Mutating a nanobody against a bacterial amidase

The target is an N-acetylmuramoyl-L-alanine amidase from Gammaproteobacteria, possibly one domain of a larger protein. The binding site spans a helix, the strands beside it and nearby loops.

Target sequence: MTGIIIHCADTPNGRETTAADIDLWHGQRKPPFTRMQDACVGTGPWVGKGQHAVDLKHIGYHFVIRINGAVEVGRRLSETGAHCRGYNQKSIGICLAGTDKFTLEQWQSLKALVTGLQIKLNSLYKAELDVKGHRQLNSAKTCPGFDVPAWLENNRQPLPGHVLTLDNAQEKARES

Starting binder, a 112-residue nanobody: EVQLVESGGGLVQAGGSLRLSCVASGITIGDYLLAWYRQPPGNERDWVATILETATAYADSVKGRFTVSRDNAKNTLYLQMNSLEPEDTATYYCWDVEREIWGQGTLVTVSS

Structure prediction before any mutation:
Amino acid sequence: MTGIIIHCADTPNGRETTAADIDLWHGQRKPPFTRMQDACVGTGPWVGKGQHAVDLKHIGYHFVIRINGAVEVGRRLSETGAHCRGYNQKSIGICLAGTDKFTLEQWQSLKALVTGLQIKLNSLYKAELDVKGHRQLNSAKTCPGFDVPAWLENNRQPLPGHVLTLDNAQEKARES
Amino acid sequence: EVQLVESGGGLVQAGGSLRLSCVASGITIGDYLLAWYRQPPGNERDWVATILETATAYADSVKGRFTVSRDNAKNTLYLQMNSLEPEDTATYYCWDVEREIWGQGTLVTVSS
């Protein structure tokens, strides 16, 4: 494990997108993403009363950050992802719901998750995990809709122009 | 075998404080992504706070008033809640995100 790759779901800004939604879409791919049989048991989104709704059979990301900032688990850290061709075996995939504007809660969760993963895993491997956006590794992509190096240099604070408010959520609902 | 048990809930006046505890058994919490959620009466569950290692994140509604922390020696996750408001009334759950384990909850009631 040598890196973290940040993605967006490429969904309209402000539209709720869950790990279960992404799992469905990844199962509709041709060919579909698949997981080892035992890897997906008990990994669905929370539904209360000590239970998850479904097993996520297809999702390629390790984490999904919902509009409200909640972090959902897709693949476990020990599991190879399906999120960036050529990098899946050595990277953690984190997906933000949205396209290019994210809530303050999403920005805070992204900062906490990336920082916490680096602390945990840099100590384990005695090396710093790099952090990149998908588009830095695949020039055909615009994902995650913001400049990850600039975010890192900005003390991992929200980037100007990329903060979702009630006013700008309606302006950016253009790709569905 | 693996359990998370919340405690510290109760009735408190607006402006007061409570500290919730989540004691883990059968696992070590210091290595994992942990969260607090709350469920207000008759409403959906809301995310409150997340901690991984020393990094933390908070819902906007509680930022500046709530602090999540961890005591690895006691295998305990805490939520310090200050300046409580009636809108904070809920059952509070701790949640081990990575292992997908949650506690049974502790009720907090904030009266005006």
């Amino acid at each position: 494990m040598t890196g973290i790759i940040i993605h967006c779901a490429d969904t309209p800004n402000g539209r709720e997108t869950t790990a279960a939604d992404i799992d469905l879409w990844h199962g509709q791919r041709k060919p579909p993403f698949t997981r080892m049989q035992d890897a997906c048991v008990g990994t669905g989104p929370w539904v209360g009363k000590g239970q998850h709704a479904v097993d996520l059979k297809h999702i390629g990301y390790h984490f999904v950050i919902r509009i409200n900032g909640a972090v959902e688990v897709g693949r476990r850290l020990s599991e190879t992802g399906a999120h960036c061709r050529g990098y899946n075996q050595k990277s953690i995939g984190i997906c933000l719901a949205g396209t290019d504007k994210f809530t303050l809660e999403q920005w805070q969760s992204l900062k906490a998750l990336v920082t916490g993963l680096q602390i945990k895993l840099n100590s384990l491997y005695k090396a710093e995990l790099d952090v990149k956006g998908h588009r830095q590794l695949n020039s055909a992509k615009t994902c995650p809709g913001f400049d990850v190096p600039a975010w890192l240099e900005n003390n991992r604070q929200p980037l100007p122009g990329h903060v979702l408010t009630l006013d700008n959520a309606q302006e950016k609902a253009r790709e569905s | 075998e693996v359990q998370l048990v919340e405690s510290g809930g109760g009735l408190v006046q607006a402006g007061g404080s409570l500290r919730l505890s989540c004691v883990a058994s059968g696992i070590t919490i210091g290595d994992y992504l942990l969260a607090w959620y709350r469920q207000p009466p008759g409403n959906e569950r809301d995310w409150v706070a997340t901690i991984l290692e020393t990094a933390t994140a908070y819902a906007d509604s509680v930022k500046g008033r709530f602090t999540v922390s961890r005591d690895n020696a006691k295998n305990t996750l805490y939520l310090q809640m200050n300046s409580l408001e009636p809108e904070d009334t809920a059952t509070y759950y701790c949640w081990d995100v990575e292992r997908e384990i949650w506690g049974q909850g502790t009720l907090v009631t904030v009266s005006s």

All structures and binding effects here are computed, and none was measured in a laboratory. Numbering runs sequentially along each chain, not by an antibody scheme. Each candidate is made from and compared with the baseline, the best design so far.

1. How does L33R+Y58F alter the interaction with the target? It is predicted to leave the strength about the same, so the starting design remains the baseline. Binder L33, in CDR1, rests on target F63 and V71, whereas arginine forms a salt bridge with target E105. Binder Y58, in CDR2, has a backbone hydrogen bond to target Q108, while phenylalanine finds no lasting contact. The nanobody docks differently, so the tie does not show that arginine suits the original hydrophobic patch.

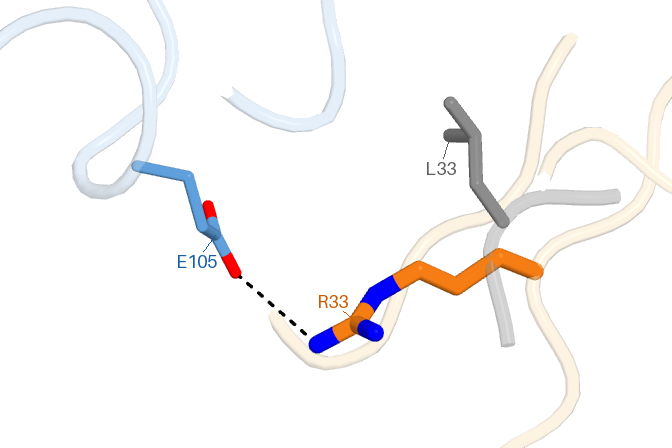
L33R near target E105, with the old binder laid onto the new pose; the old side chain is gray, the new one orange and target residues blue. Here and below, any dashes link polar atoms that lie close in one sampled model; the text counts only contacts that most of the models share.

2. Could L52M+A57T+Y58Q+E98F weaken the interaction? Yes, it is predicted to weaken it greatly. In the baseline, binder L52 lies against target G116 and L117, binder A57 and Y58 engage target Q108, and binder E98 forms a salt bridge with target K120. The candidate cannot be placed reliably. Disturbing contacts all along the helix may be too much, but no single mutation can be blamed.

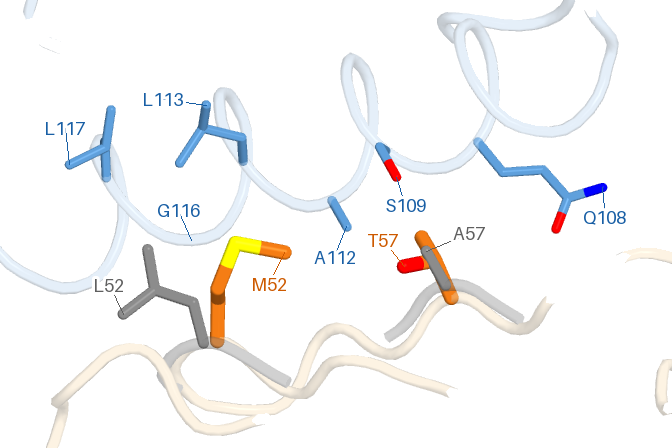
L52M+A57T laid onto the baseline pose, beside target Q108, A112, G116 and L117.

3. What is the expected effect of D31F+Y32H+T56R+A57D? It is expected to diminish binding sharply. Binder D31 has a backbone hydrogen bond to target K120, and binder A57 sits against target Q108. Binder Y32 and T56 only graze target K120 and A112, respectively. No dependable pose emerges after mutation. An aspartate at 57, on a stretch of helix that carries acidic target E105, is one possible liability among the four.

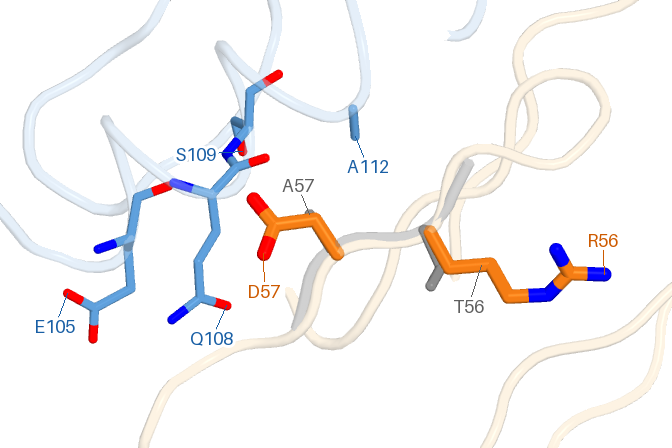
T56R+A57D laid onto the baseline pose, beside target E105, Q108, S109 and A112.

4. Does the E100S candidate bind more tightly than the baseline? No, predicted binding is much weaker. Binder E100, in CDR3, forms a salt bridge with target R76, and with serine the nanobody has no clear placement. A short, neutral side chain cannot keep that charge pair, but the contacts do not establish this as the cause, and one mutation cannot show that an acid is required.

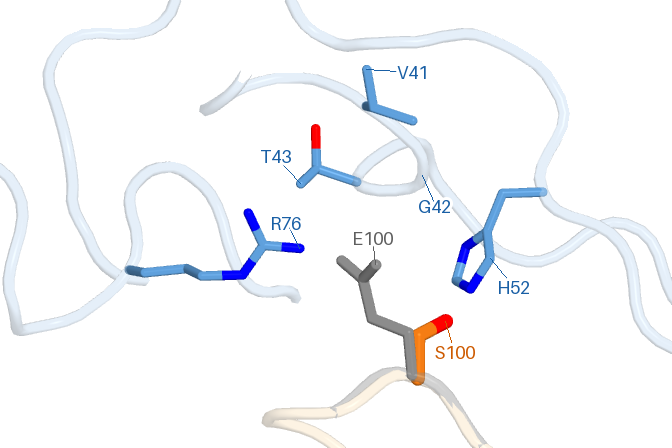
E100S laid onto the baseline pose, near target G42, T43 and R76.

5. Is L33T better, worse or the same for binding? Far worse, by prediction. Binder L33 covers target F63 and V71 on the strands, and threonine leaves the docking uncertain. Being shorter, polar and branched next to the backbone, threonine probably covers this hydrophobic surface poorly.

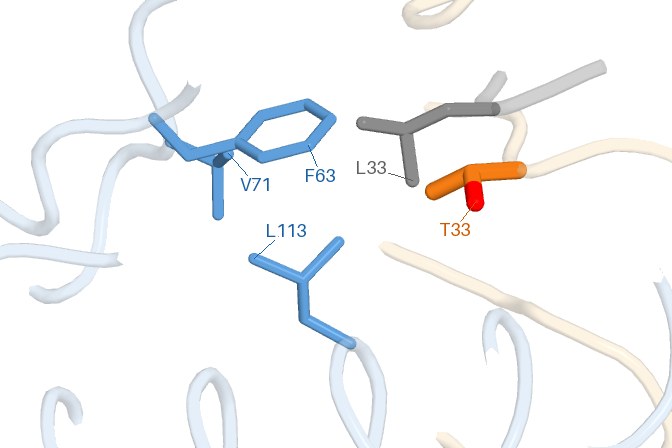
L33T beside target F63, V71 and L113.

6. Is binding impaired by L52I+E100N? Not at all; it is predicted to be greatly enhanced, and both mutations enter the baseline. Binder residue 52 moves from target G116 and L117 to A112, L113 and G116. Binder residue 100 trades its salt bridge with target R76 for a hydrogen bond to the backbone of target G42. The pose shifts, with binder E53 gaining contact with target G116 and binder E98 losing its salt bridge to target K120. Both charge pairs are thus dispensable in this pose, though the credit cannot be assigned to either mutation alone.

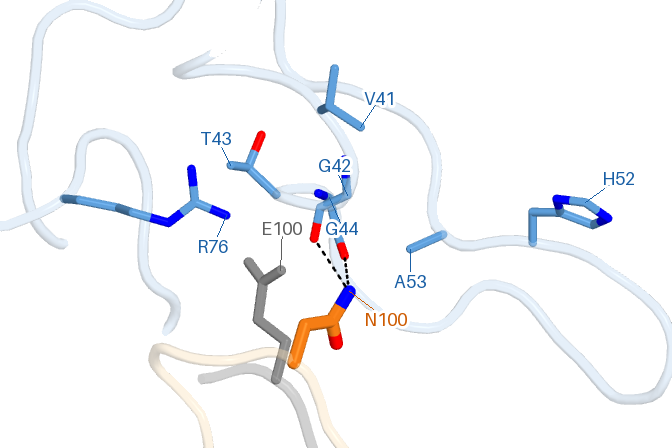
E100N near target G42, T43, H52 and R76.

7. How does E98G alter the interaction? The modelled interaction is severely diminished. Binder E98, in CDR3, now only brushes target V73, R76 and L77, yet glycine leaves no trustworthy pose. Such light contacts do not explain the loss. Glycine may make this part of the loop too flexible.

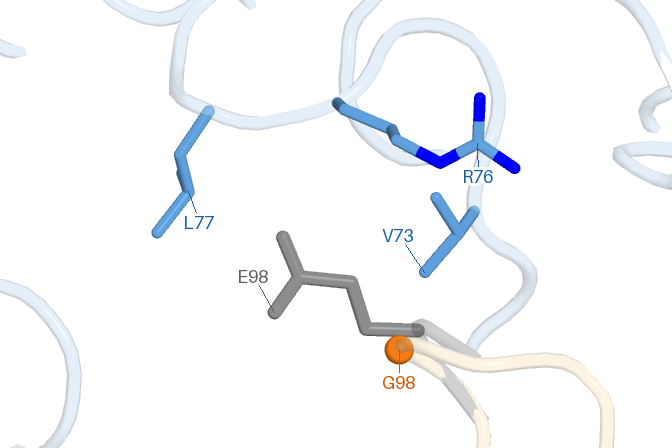
E98G laid onto the baseline pose, near target V73, R76 and L77.

8. Could A55W+T56A+A57F+Y58H weaken the interaction? Yes, the prediction is a large loss. This part of CDR2 runs along the helix, with binder A55 against target A112 and T115 and binder A57 against target Q108 and S109. Binder T56 makes only glancing contact, and Y58 has its backbone hydrogen bond to target Q108. The candidate has no convincing placement. Aromatic rings probably lack room where the alanines sit, although neither is tested alone.

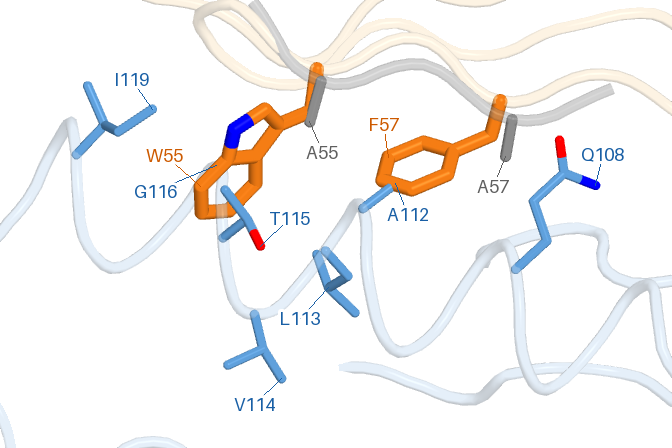
A55W+A57F laid onto the baseline pose, beside target Q108, A112, T115 and I119.

9. What effect should N100G have on binding? It is expected to enhance it, and glycine joins the baseline. The hydrogen bond from binder N100 to the backbone of target G42 disappears, and glycine merely skims target T43, Q51, H52 and A53. These contacts do not account for the gain. Glycine may relieve crowding or allow a backbone shape that other residues adopt less easily.

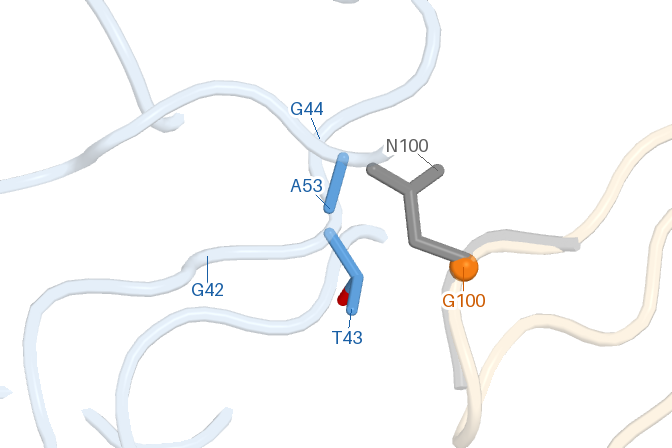
N100G near target G42, T43, G44 and A53.

10. Does T54E+G100R bind more tightly than the baseline? No, computed binding is far weaker. Binder residue 54 goes from grazing target I119 to having no stable contact. Binder R100 reaches much further than glycine, pressing on target T43, V73 and R76 and hydrogen bonding to the backbone of target G74. It also brings positive charge close to target R35 and R76, while binder W95 loses contact with target T43. Repulsion plausibly outweighs the added contacts, though T54E may contribute.

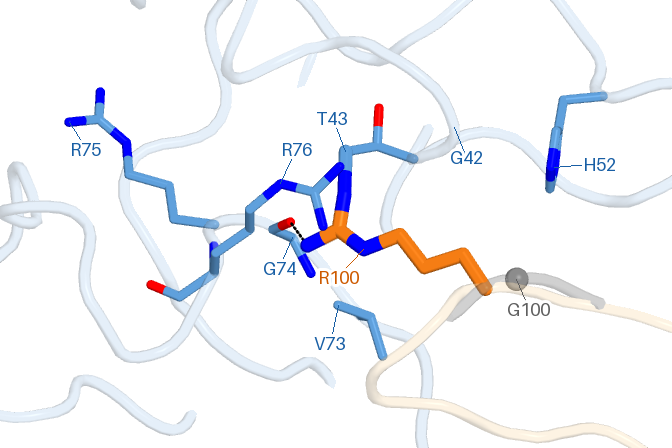
G100R near target T43, V73, G74 and R76.

11. Is G30S+I52L+E53M+T54E better, worse or the same? Better, by prediction, and all four mutations are carried forward. Binder residue 30 has no steady contact before or after, and the restored L52 returns to target G116 and L117. Binder M53 lies on target G116, I119 and K120, as glutamate did, and may suit their nonpolar surfaces better. Binder E54 rests on target I119, which threonine only grazed. The salt bridge from binder E98 to target K120 returns, while binder Y32 leaves target L77 and K120 and binder W95 leaves target T43. The gain belongs to the set as a whole.

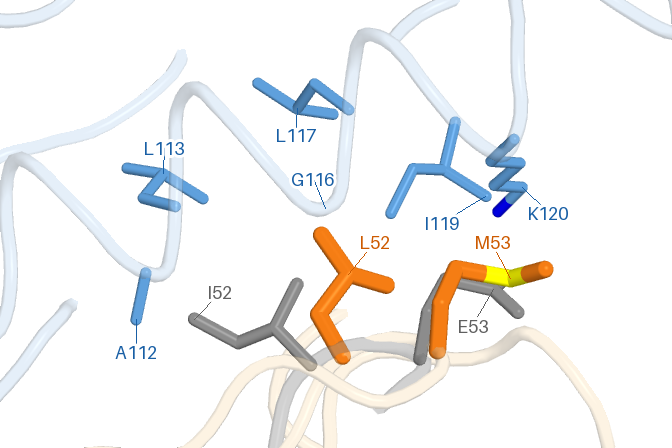
I52L+E53M beside target G116, L117, I119 and K120.

12. Is binding impaired by E54D+T56R+R99K+G100K? Yes, it is predicted to be badly impaired. Binder E54 sits on target I119, while binder T56 and G100 touch the target only lightly and R99 has no lasting contact. The mutated nanobody finds no reliable pose. Lysine at 100 may be repelled by the nearby target arginines, and the shorter aspartate may reach target I119 less well, but the effects cannot be separated.

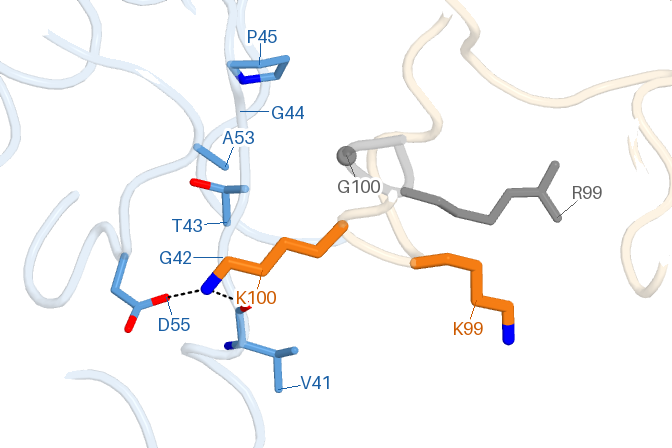
R99K+G100K near target G42, T43, P45 and D55.

13. How does A55G+G100R alter the interaction? It is greatly diminished in the prediction. Without its methyl group, binder residue 55 hardly reaches target A112. Binder R100 replaces a faint touch on target H52 with packing against target G42, T43 and R76 and hydrogen bonds to the backbone of G42 and G74, but again sits near the positive target R35 and R76. The pose shifts, and binder D31 loses its backbone hydrogen bond to target K120. The repeated loss with R100 supports repulsion as a cause without isolating it.

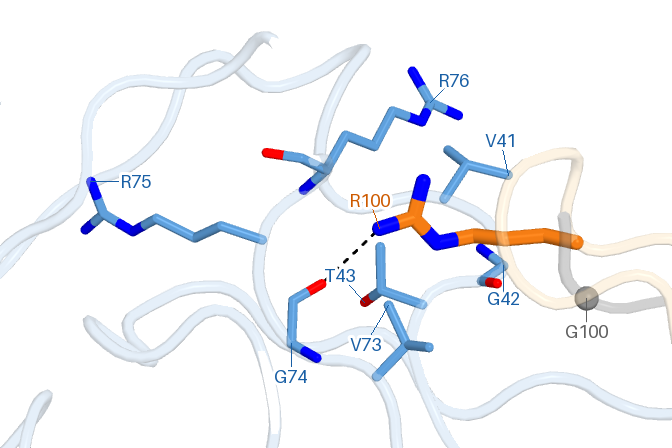
G100R near target G42, T43, G74 and R76.

14. Could L33S+E98G weaken the interaction? Yes, it is expected to weaken it drastically. The mutations remove the leucine that lies on target F63 and the glutamate that pairs with target K120, and no credible docking remains. This agrees with the earlier losses from L33T and E98G individually.

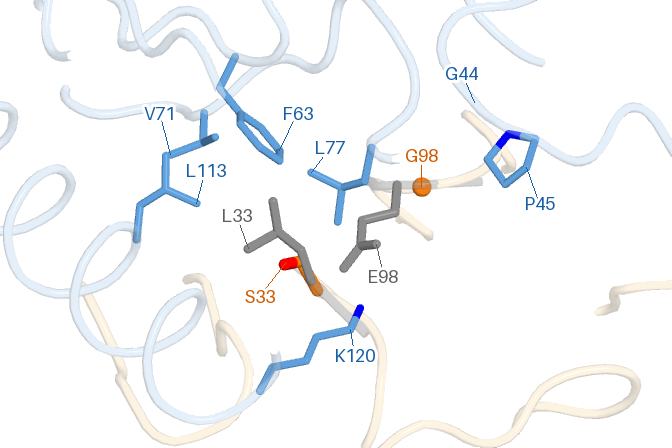
L33S+E98G laid onto the baseline pose, near target F63, V71, L77 and K120.

15. What is the expected effect of L33I+G100A? It is expected to diminish binding. Binder I33 keeps leucine's contact with target F63 and adds L113, and binder A100 rests on target T43, where glycine only brushed target H52. The added contacts do not explain the decline. Isoleucine's branching may fit less well, or alanine may restrict the loop.

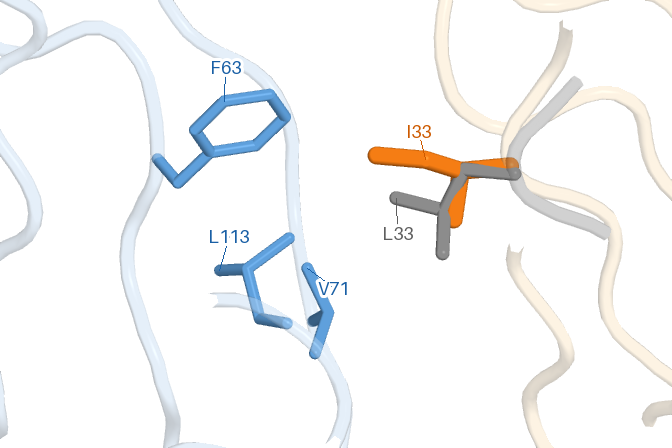
L33I beside target F63, V71 and L113.

16. Does L33G+A55V+Y58H+V97P bind more tightly than the baseline? No, modelled binding is much weaker. In the baseline, binder L33, A55 and Y58 engage target F63, A112 and Q108, respectively, and binder V97 skims target V71 and V73. The candidate's placement is unresolved. Lost hydrophobic cover at 33, extra bulk at 55 and a proline constraining CDR3 could each contribute.

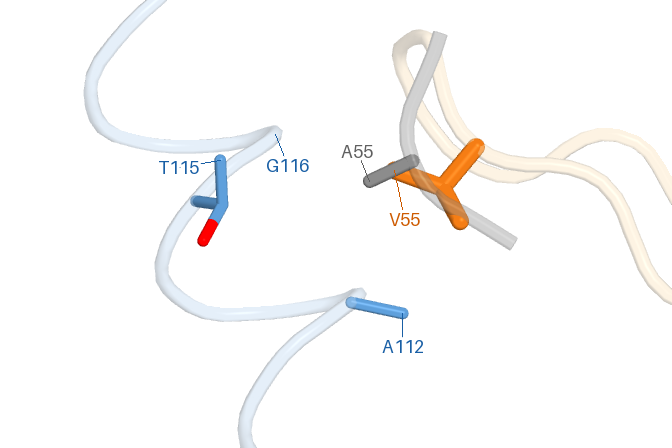
A55V beside target A112, T115 and G116.

The best design overall is candidate 11, predicted to bind far better than the start and modelled with a confident interface. Its net mutations are G30S+E53M+T54E+E100G, since position 52 has returned to leucine.

Final sequence: EVQLVESGGGLVQAGGSLRLSCVASGITISDYLLAWYRQPPGNERDWVATILMEATAYADSVKGRFTVSRDNAKNTLYLQMNSLEPEDTATYYCWDVERGIWGQGTLVTVSS

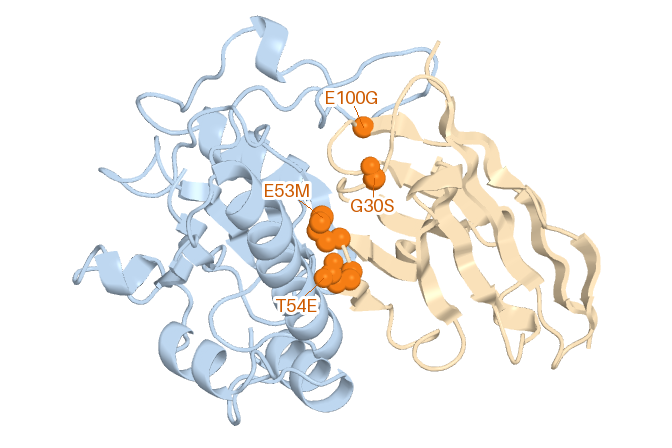
The final complex, with the target pale blue, the binder pale orange and side chains that differ from the start as orange spheres.

The predictions favor a binder whose CDR2 lies closely along the target helix from Q108 to K120. That means leucine or isoleucine at binder position 52, M53 and E54 (gained as part of a set) against target I119, small alanines at 55 and 57, and a backbone hydrogen bond from binder Y58 to target Q108. Target K120 is held by a backbone hydrogen bond from binder D31 and a salt bridge from binder E98, which is preferred to glycine even when that bridge is absent. Beside the helix, binder L33 covers target F63, and framework W47, never mutated here, lies on target N68, G69 and A70. Glycine is the favored residue at binder position 100.

The predictions disfavor small or small polar residues at binder position 33 and, on the evidence of combined mutations, bulky ones at 55 and 57 and positive charge at 100, near target R35 and R76. They appear to reward fit and compatible charge more than simply adding contacts.